# Side-chain swaps in a minibinder for a nucleotidyltransferase family protein

The target, a nucleotidyltransferase family protein from an Anaerolineae bacterium: MATLNITLFPQNREHFARLLAFGQDVLDVCSDLKIMPILNASLAVFVYTQNREMVVNDIDMLIPEANFSKLGDALAKHGMQVELKPYHVLRVLRDDLKIDFDSQDYWPPVWGISLSETHIITLFGKFQVKIMALHDLICTYQVGALQDANRSADYQTKLKALERVQGPPE

The starting 83-residue minibinder: MTAAEITDELFELIARAVRNGRRDFRRELRRFMRRNGLDELPDLAEDVLRFVDRLGDGDEDWEDVDNFKRYFRYRVAHQQARR

Predicted starting complex, target first:
């Protein structure tokens, strides 16, 4: 897999630059703990589509739930606000920036996906993270569109963009 | 019943427990899960109990309520598809 090099920013450039700096700090902690998260949701969509019209407000990643406690403790020691949610999410906050770690044990079965086809990318030439396979990412938005009427229009927009990248089925 | 309807019924049960006391809630939840075909998911029942405890302690805002509703609904829909 060639290194993905994000040379374009989404529509919310200034917020996104701050979000990436926050993400780098969080991923440095993950690296120290030998945790390699799997990129999901809007940032993963942006990576695949390179769609400059997208807005990316948050970073969402998957990690094993067994890692929540030690990662949360380490992030709190670095001055970040950490919240363990009863829907199996470790939420990390700094100022107006949010990074969510979804449980790798609870969410993929709900989406009906396997993470066996994740692959490694390099963000901004600096650090490595895994990314959810394109077909799995599409599946998560298909499930979301069926199950969440309030968000269905947004999910359909993302699905259309991802399907353009994937191309027609064989 | 759809996953959304089952979720609405759960939140009616939660609302009653919040108003009237939670003494019998664990038993009522167990019954609810069984009649909806969810008794194979003891972890989901525990998630509901944790959520209700956090609600009672004032630790959850409306965004957390909405996110838990979505989580529960997705879990129910997934279980229904497996049957």
């Amino acid at each position: 897999m060639a290194t993905l090099n994000i040379t374009l920013f989404p529509q919310n450039r200034e917020h996104f630059a701050r979000l990436l700096a926050f993400g780098q700090d969080v991923l440095d902690v993950c690296s120290d703990l030998k945790i390699m998260p799997i990129l999901n949701a809007s940032l993963a969509v942006f990576v695949y589509t390179q769609n400059r019209e997208m807005v990316v407000n948050d970073i969402d990643m998957l990690i094993p739930e067994a890692n929540f406690s030690k990662l949360g403790d380490a992030l709190a020691k670095h001055g970040m606000q950490v919240e363990l949610k009863p829907y199996h999410v470790l939420r990390v906050l700094r100022d107006d920036l949010k990074i969510d770690f979804d449980s790798q044990d609870y969410w993929p079965p709900v989406w009906g996906i396997s993470l066996s086809e994740t692959h490694i990318i390099t963000l901004f030439g600096k650090f490595q993270v895994k990314i959810m396979a394109l077909h799995d990412l599409i599946c998560t938005y298909q499930v979301g569109a069926l199950q969440d009427a309030n968000r269905s229009a947004d999910y359909q927009t993302k699905l259309k963009a991802l399907e353009r990248v994937q191309g027609p089925p064989e | 019943m759809t996953a959304a309807e089952i979720t609405d019924e759960l939140f009616e049960l939660i609302a009653r427990a919040v108003r009237n006391g939670r003494r019998d809630f664990r038993r009522e939840l167990r019954r609810f899960m069984r009649r909806n075909g969810l008794d194979e998911l003891p972890d989901l029942a525990e998630d509901v109990l944790r959520f209700v405890d956090r609600l009672g302690d004032g630790d959850e805002d409306w965004e957390d309520v909405d996110n838990f509703k979505r989580y529960f609904r997705y879990r129910v829909a997934h279980q229904q598809a497996r049957r």

The site spans the target's strand and loop residues around K85, P86, Y87, H88 and R91, a helical patch including Y106, W107, P109 and V110, and a stretch around Q147, D148 and R151. The binder meets it mainly with helices 3 and 4.

Every structure and binding effect here is computed, not measured. Each variant is made from, and compared with, the best design so far, called the incumbent.

## A3D

Is A3D a predicted improvement over the starting design?

No, it's a large step backward. The binder's A3, in helix 1, only grazes the target's Q147, yet with aspartate there the complex cannot be modelled reliably. So faint a contact does not explain the loss.

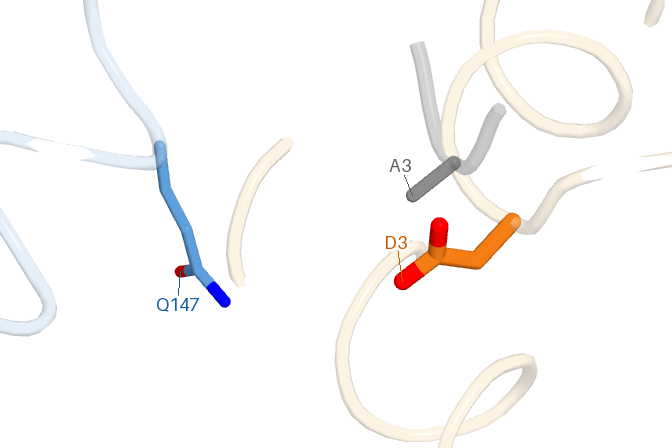
A3D near the target's Q147, with the old side chain gray, the new one orange and target residues blue. These views use one predicted model apiece and draw its polar contacts as dashes; the text follows the consensus of the predictions, so the two can differ.

## E12R, E63Q and N67V

Do E12R, E63Q and N67V together bring a gain in affinity?

No, predicted affinity falls sharply, and the binder's placement becomes uncertain. Its E12, in helix 1, has no lasting target contact. In helix 4, E63 forms a salt bridge with the target's R91, and N67 hydrogen-bonds to the target's Y87. Glutamine lacks the charge and valine the polar group, but no single swap can be blamed.

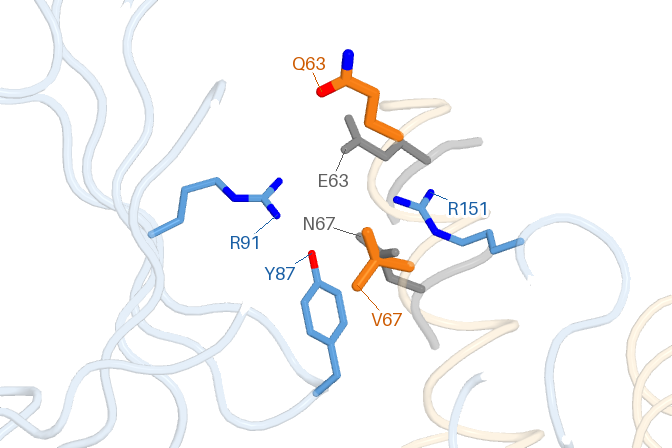
N67V and E63Q with the target's Y87, R91 and R151.

## D47N, E63Q and N67A

Do D47N, E63Q and N67A improve binding, or are they a liability?

They're a serious predicted liability, leaving no trustworthy binding arrangement. Besides disturbing the same helix 4 contacts, this variant neutralizes the binder's D47 in helix 3, which lies against the target's H88 and hydrogen-bonds to it. Any of the swaps could be responsible.

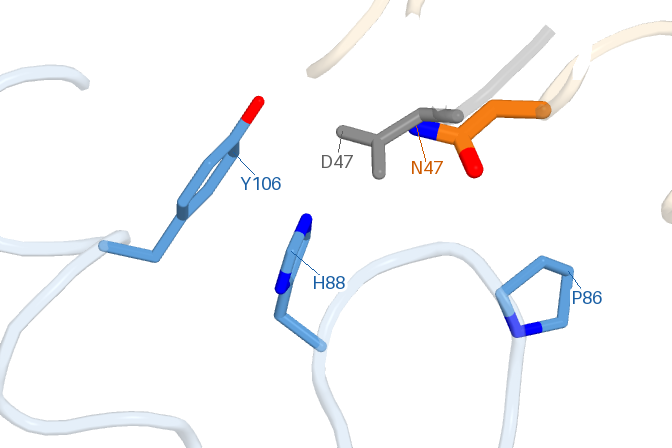
D47N with the target's P86, H88 and Y106.

## D47N alone

Does D47N alone make a better, worse or equivalent binder?

A far worse binder, by prediction, and again the complex is unresolved. Asparagine is about the size of aspartate, which suggests that the charge or hydrogen-bonding pattern facing the target's H88 matters.

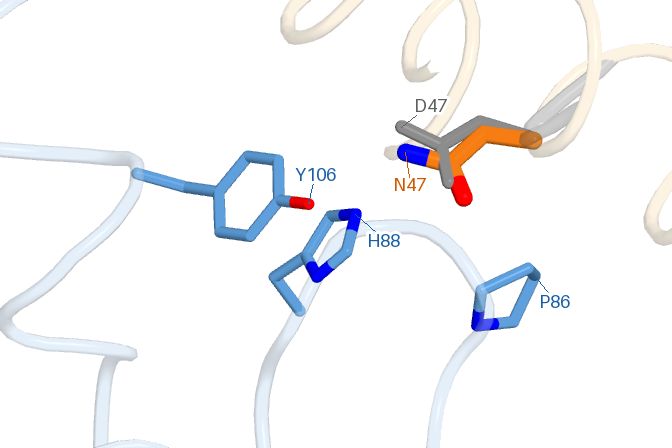
D47N laid onto the earlier design's pose, with the target's P86, H88 and Y106.

## R54E, E60S and D66S

Is the R54E, E60S and D66S variant an improvement over the incumbent?

Yes, a predicted improvement, and it becomes the incumbent. The binder's R54, in helix 3, sits near the target's like-charged K85. Glutamate plausibly relieves that repulsion while still touching the target's P86.

The binder's loop residue E60 and helix 4 residue D66 only brush the target's P86 and R151, respectively, and neither serine holds a steady contact. The binder's R50 gains a hydrogen bond to the target's L84 backbone, while its D43 leaves the target's Y106. Credit belongs to the set.

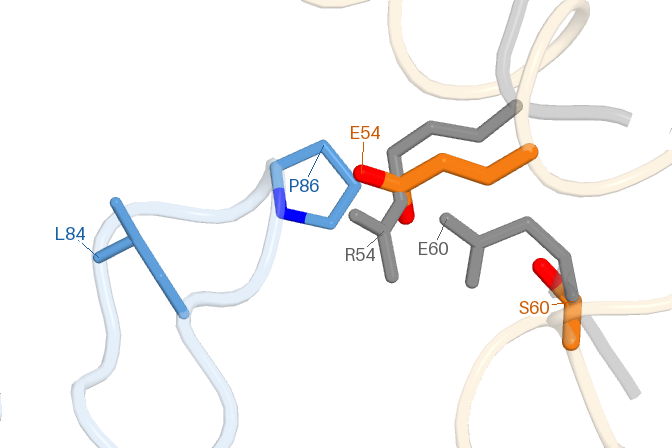
R54E and E60S with the target's L84 and P86.

## D47N with E54, S60 and S66

Is D47N a gain-of-affinity swap in this background?

No, it greatly reduces predicted affinity. The binder shifts, and its N47 rests against the target's P86 instead of bonding to H88. The binder's E54 gains a salt bridge to the target's K85, but its F51 loses the target's P86 and its E63 loses R91. Aspartate may help set how the binder sits.

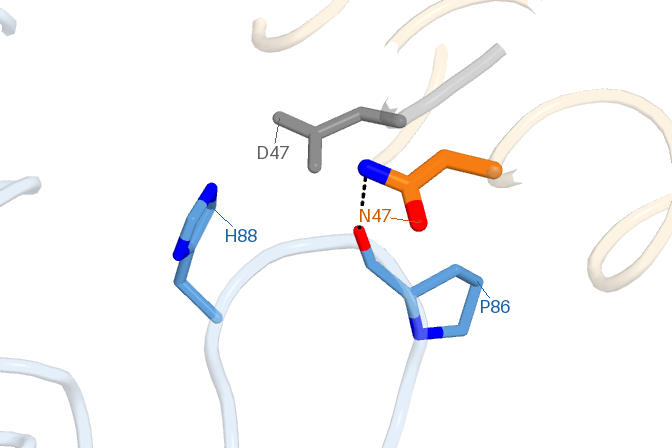
D47N with the target's P86 and H88.

## R70M

Does R70M improve binding, or is it a liability?

It improves predicted binding and is carried forward. The binder's R70, in helix 4, pairs with the target's D148 but also lies near the positive R151. Methionine instead nestles against the target's W107 and V110, so a flexible, nonpolar chain seems to suit this spot.

The binder's E54 also pairs with the target's K85. The gain comes despite the binder's D47 losing the target's H88 and its E63 losing R91, so that H88 bond cannot fully explain the need for aspartate.

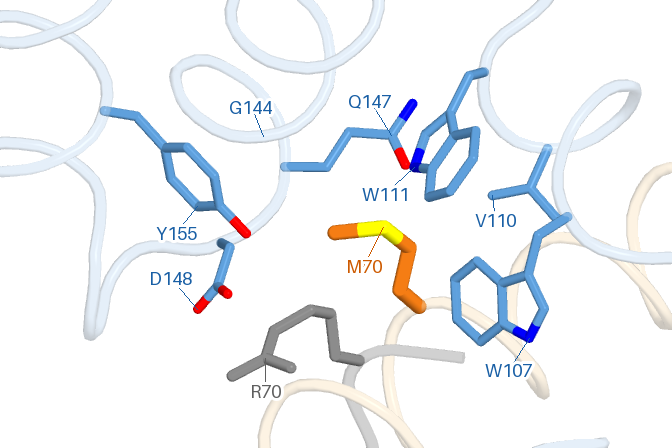
R70M among target residues including W107, V110, Q147 and D148.

## D64P

How does D64P rate: better binder, worse binder or equivalent?

A much worse binder in the prediction, with no dependable docking. The binder's D64 forms salt bridges with the target's K85 and R91 and hydrogen-bonds to Y87. Proline offers none of this and may also distort helix 4.

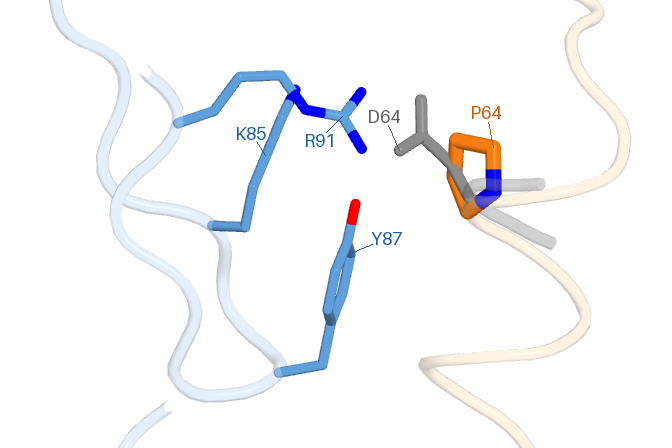
D64P with the target's K85, Y87 and R91.

## F51P, D59G and F68I

Do F51P, D59G and F68I improve on the incumbent?

No, they're a large predicted step backward, and the complex cannot be placed with confidence. The binder's F51 and F68 cover the target's P86, with F68 also meeting Y87, while its loop residue D59 just skims the target's K85. Losing the aromatic rings or putting proline in helix 3 could each do harm, but the effects are not separated.

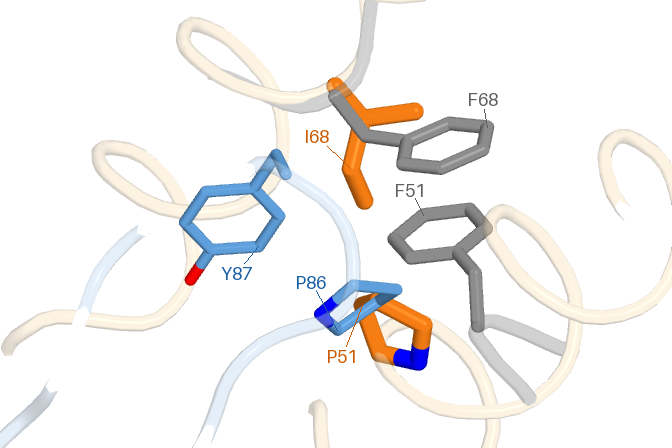
F68I and F51P with the target's P86 and Y87.

## R73V

Is R73V a gain-of-affinity swap?

No, it reduces predicted affinity. The binder's R73, in helix 4, lies along the target's Q147, which the shorter valine scarcely reaches. Length probably matters here, and the returning bond from the binder's D47 to the target's H88 does not compensate.

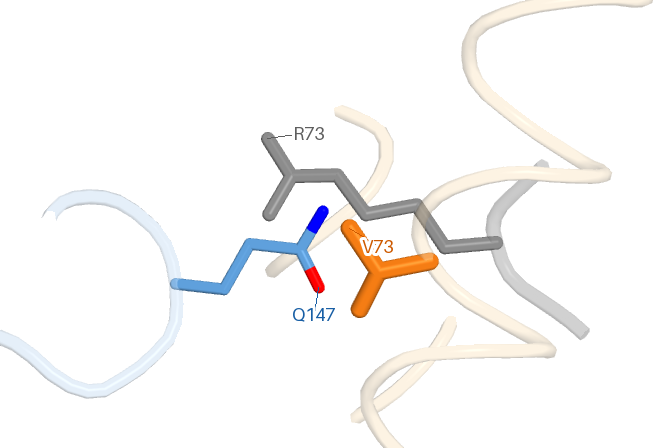
R73V with the target's Q147.

## S66D

Does S66D help binding, or is it a liability?

It's a predicted liability. In this incumbent, the binder's S66 hydrogen-bonds to the target's D148. The restored aspartate only brushes the target's R151, perhaps because D148 repels it. The binder regains contacts with the target's H88 and R91, but its E54 loses the target's K85 and its M70 loses W107.

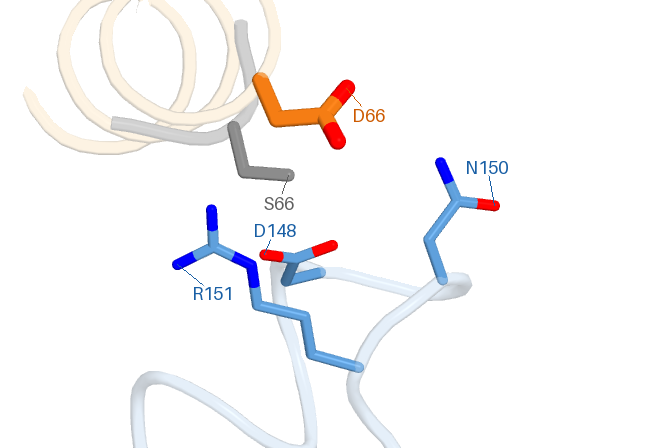
S66D with the target's D148, N150 and R151.

## R50H

Is the R50H variant a better, worse or equivalent binder?

A worse binder, as computed. At this helix 3 position, both arginine and histidine hydrogen-bond to the target's L84 backbone and touch P86. The contacts do not account for the difference.

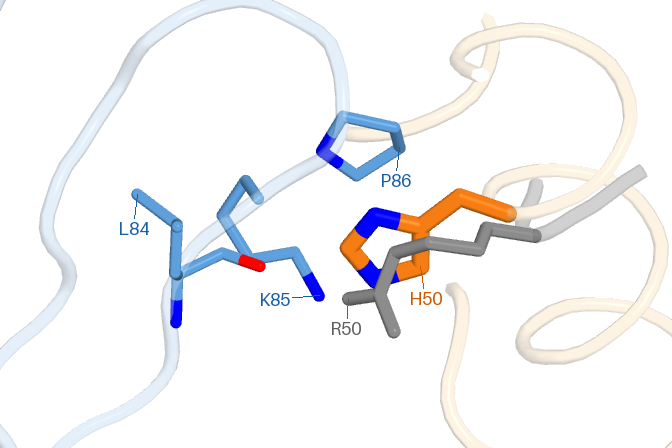
R50H with the target's L84, K85 and P86.

## F51P, N67L and Y71W

Is the F51P, N67L and Y71W variant an improvement over the incumbent?

No, it's a major predicted step backward, and the binder repositions. Its P51 still touches the target's P86. Its L67 meets the target's W107, giving up asparagine's contact with Y87 and hydrogen bond to R151. Its bulkier W71 loses tyrosine's hydrogen bond to the target's H88 and bonds to the P86 backbone instead.

The binder's D64 also loses the target's K85, and its F68 loses P86. The individual swaps' shares are unknown.

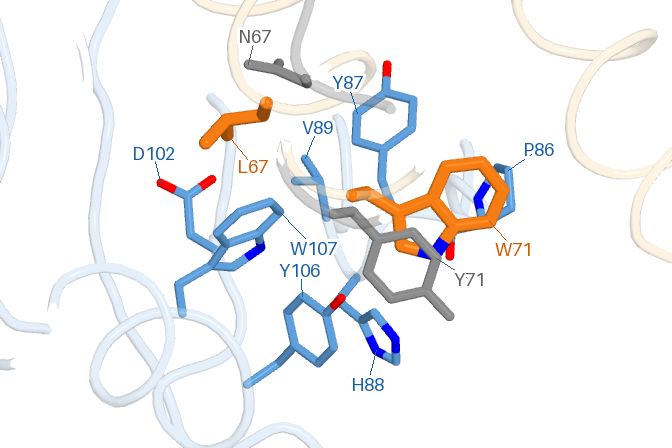
Y71W and N67L among target residues including P86, Y87, H88 and W107.

## D59R

Is D59R a gain-of-affinity swap?

Yes, predicted affinity improves, and the swap is kept. With either side chain, this binder loop position makes only glancing contact with the target's K85, so the contacts leave the gain unexplained.

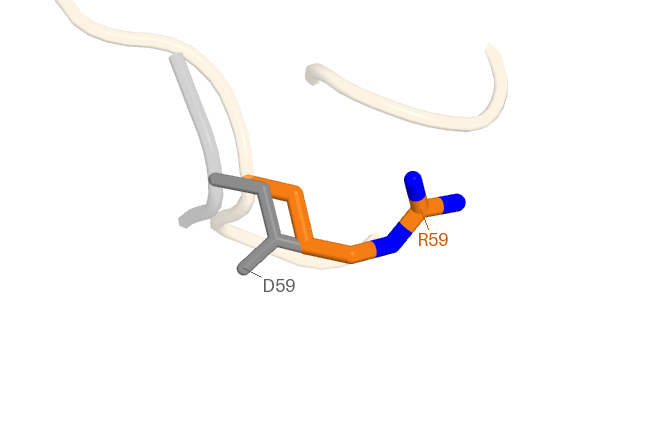
D59R, with no target residue close enough to be drawn.

## Y74L

Does Y74L improve binding, or is it a liability?

It improves modelled binding and joins the incumbent. The binder's Y74, in helix 4, rests on the target's P109 and V110. Leucine keeps V110 and reaches V143 and Q147, suggesting that a smaller aliphatic chain fits this largely nonpolar patch better.

The binder's D43 and D47 gain hydrogen bonds to the target's Y106 and H88, respectively, although its E54 loses the target's K85 and its M70 loses W107.

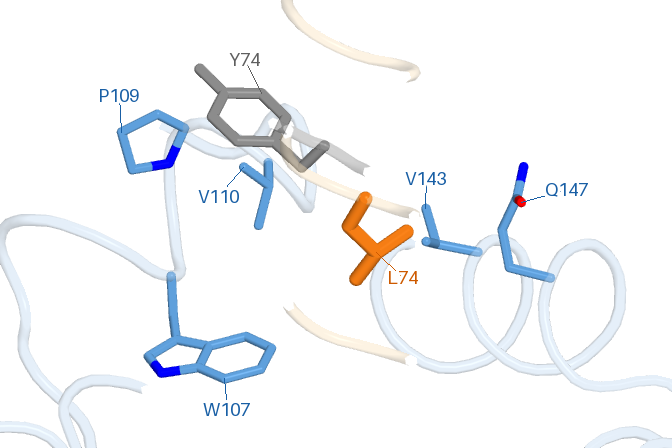
Y74L with the target's W107, P109, V110, V143 and Q147.

## F68Y

Does F68Y give a better, worse or equivalent binder?

A far worse binder, according to the prediction. Both rings contact the target's P86 and Y87, so the added hydroxyl may be awkward to accommodate, though the contacts do not show why. The binder's M70 regains the target's W107, but its S66 loses a hydrogen bond to R151 and its Y71 leaves Y106.

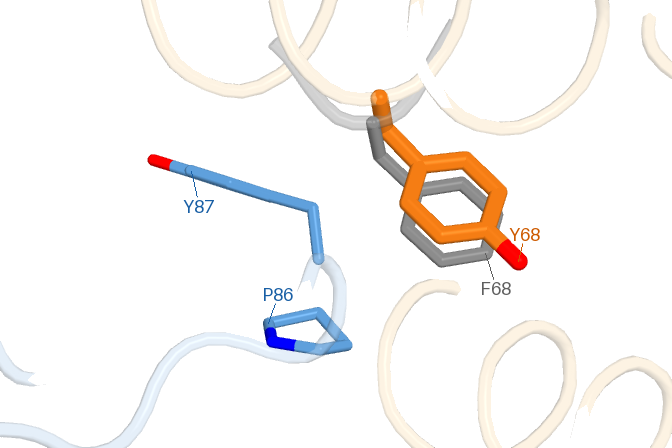
F68Y with the target's P86 and Y87.

## The best design

The best design carries R54E, D59R, E60S, D66S, R70M and Y74L. It is predicted to bind far better than the start, with a confidently modelled interface.

Its sequence: MTAAEITDELFELIARAVRNGRRDFRRELRRFMRRNGLDELPDLAEDVLRFVDELGDGRSDWEDVSNFKMYFRLRVAHQQARR

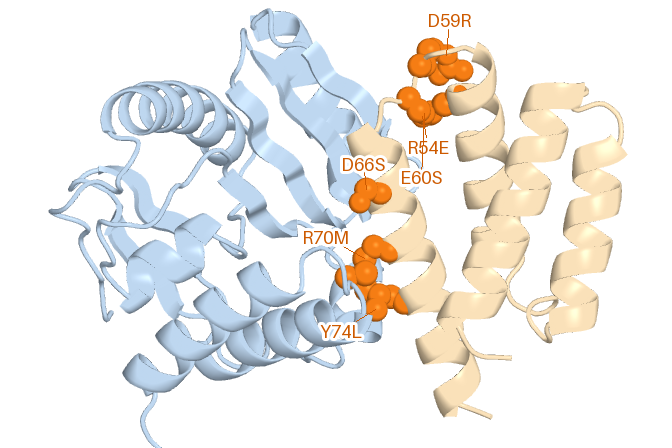
The final complex, with the target pale blue, the binder pale orange and side chains that differ from the start as orange spheres.

## What does this target want from a binder?

Around the target's P86, Y87 and H88, the predictions favor aspartate at binder position 47, arginine at 50 and phenylalanine at 68. The binder's F51, N67 and Y71 complete this surface, though they are only changed in combinations. Its acidic E63 and D64 complement the target's K85, R91 and K98, and glutamate at 54 appears in a favorable set of swaps.

Toward the target's V110, V143, Q147 and D148, the predictions favor nonpolar methionine at binder position 70, leucine at 74, a long arginine at 73 and a small, neutral serine at 66. They also prefer arginine at 59, for unclear reasons.

They disfavor aspartate at binder positions 3 and 66, and even the conservative swaps D47N and F68Y. Every variant that puts proline into an interface helix also fares far worse.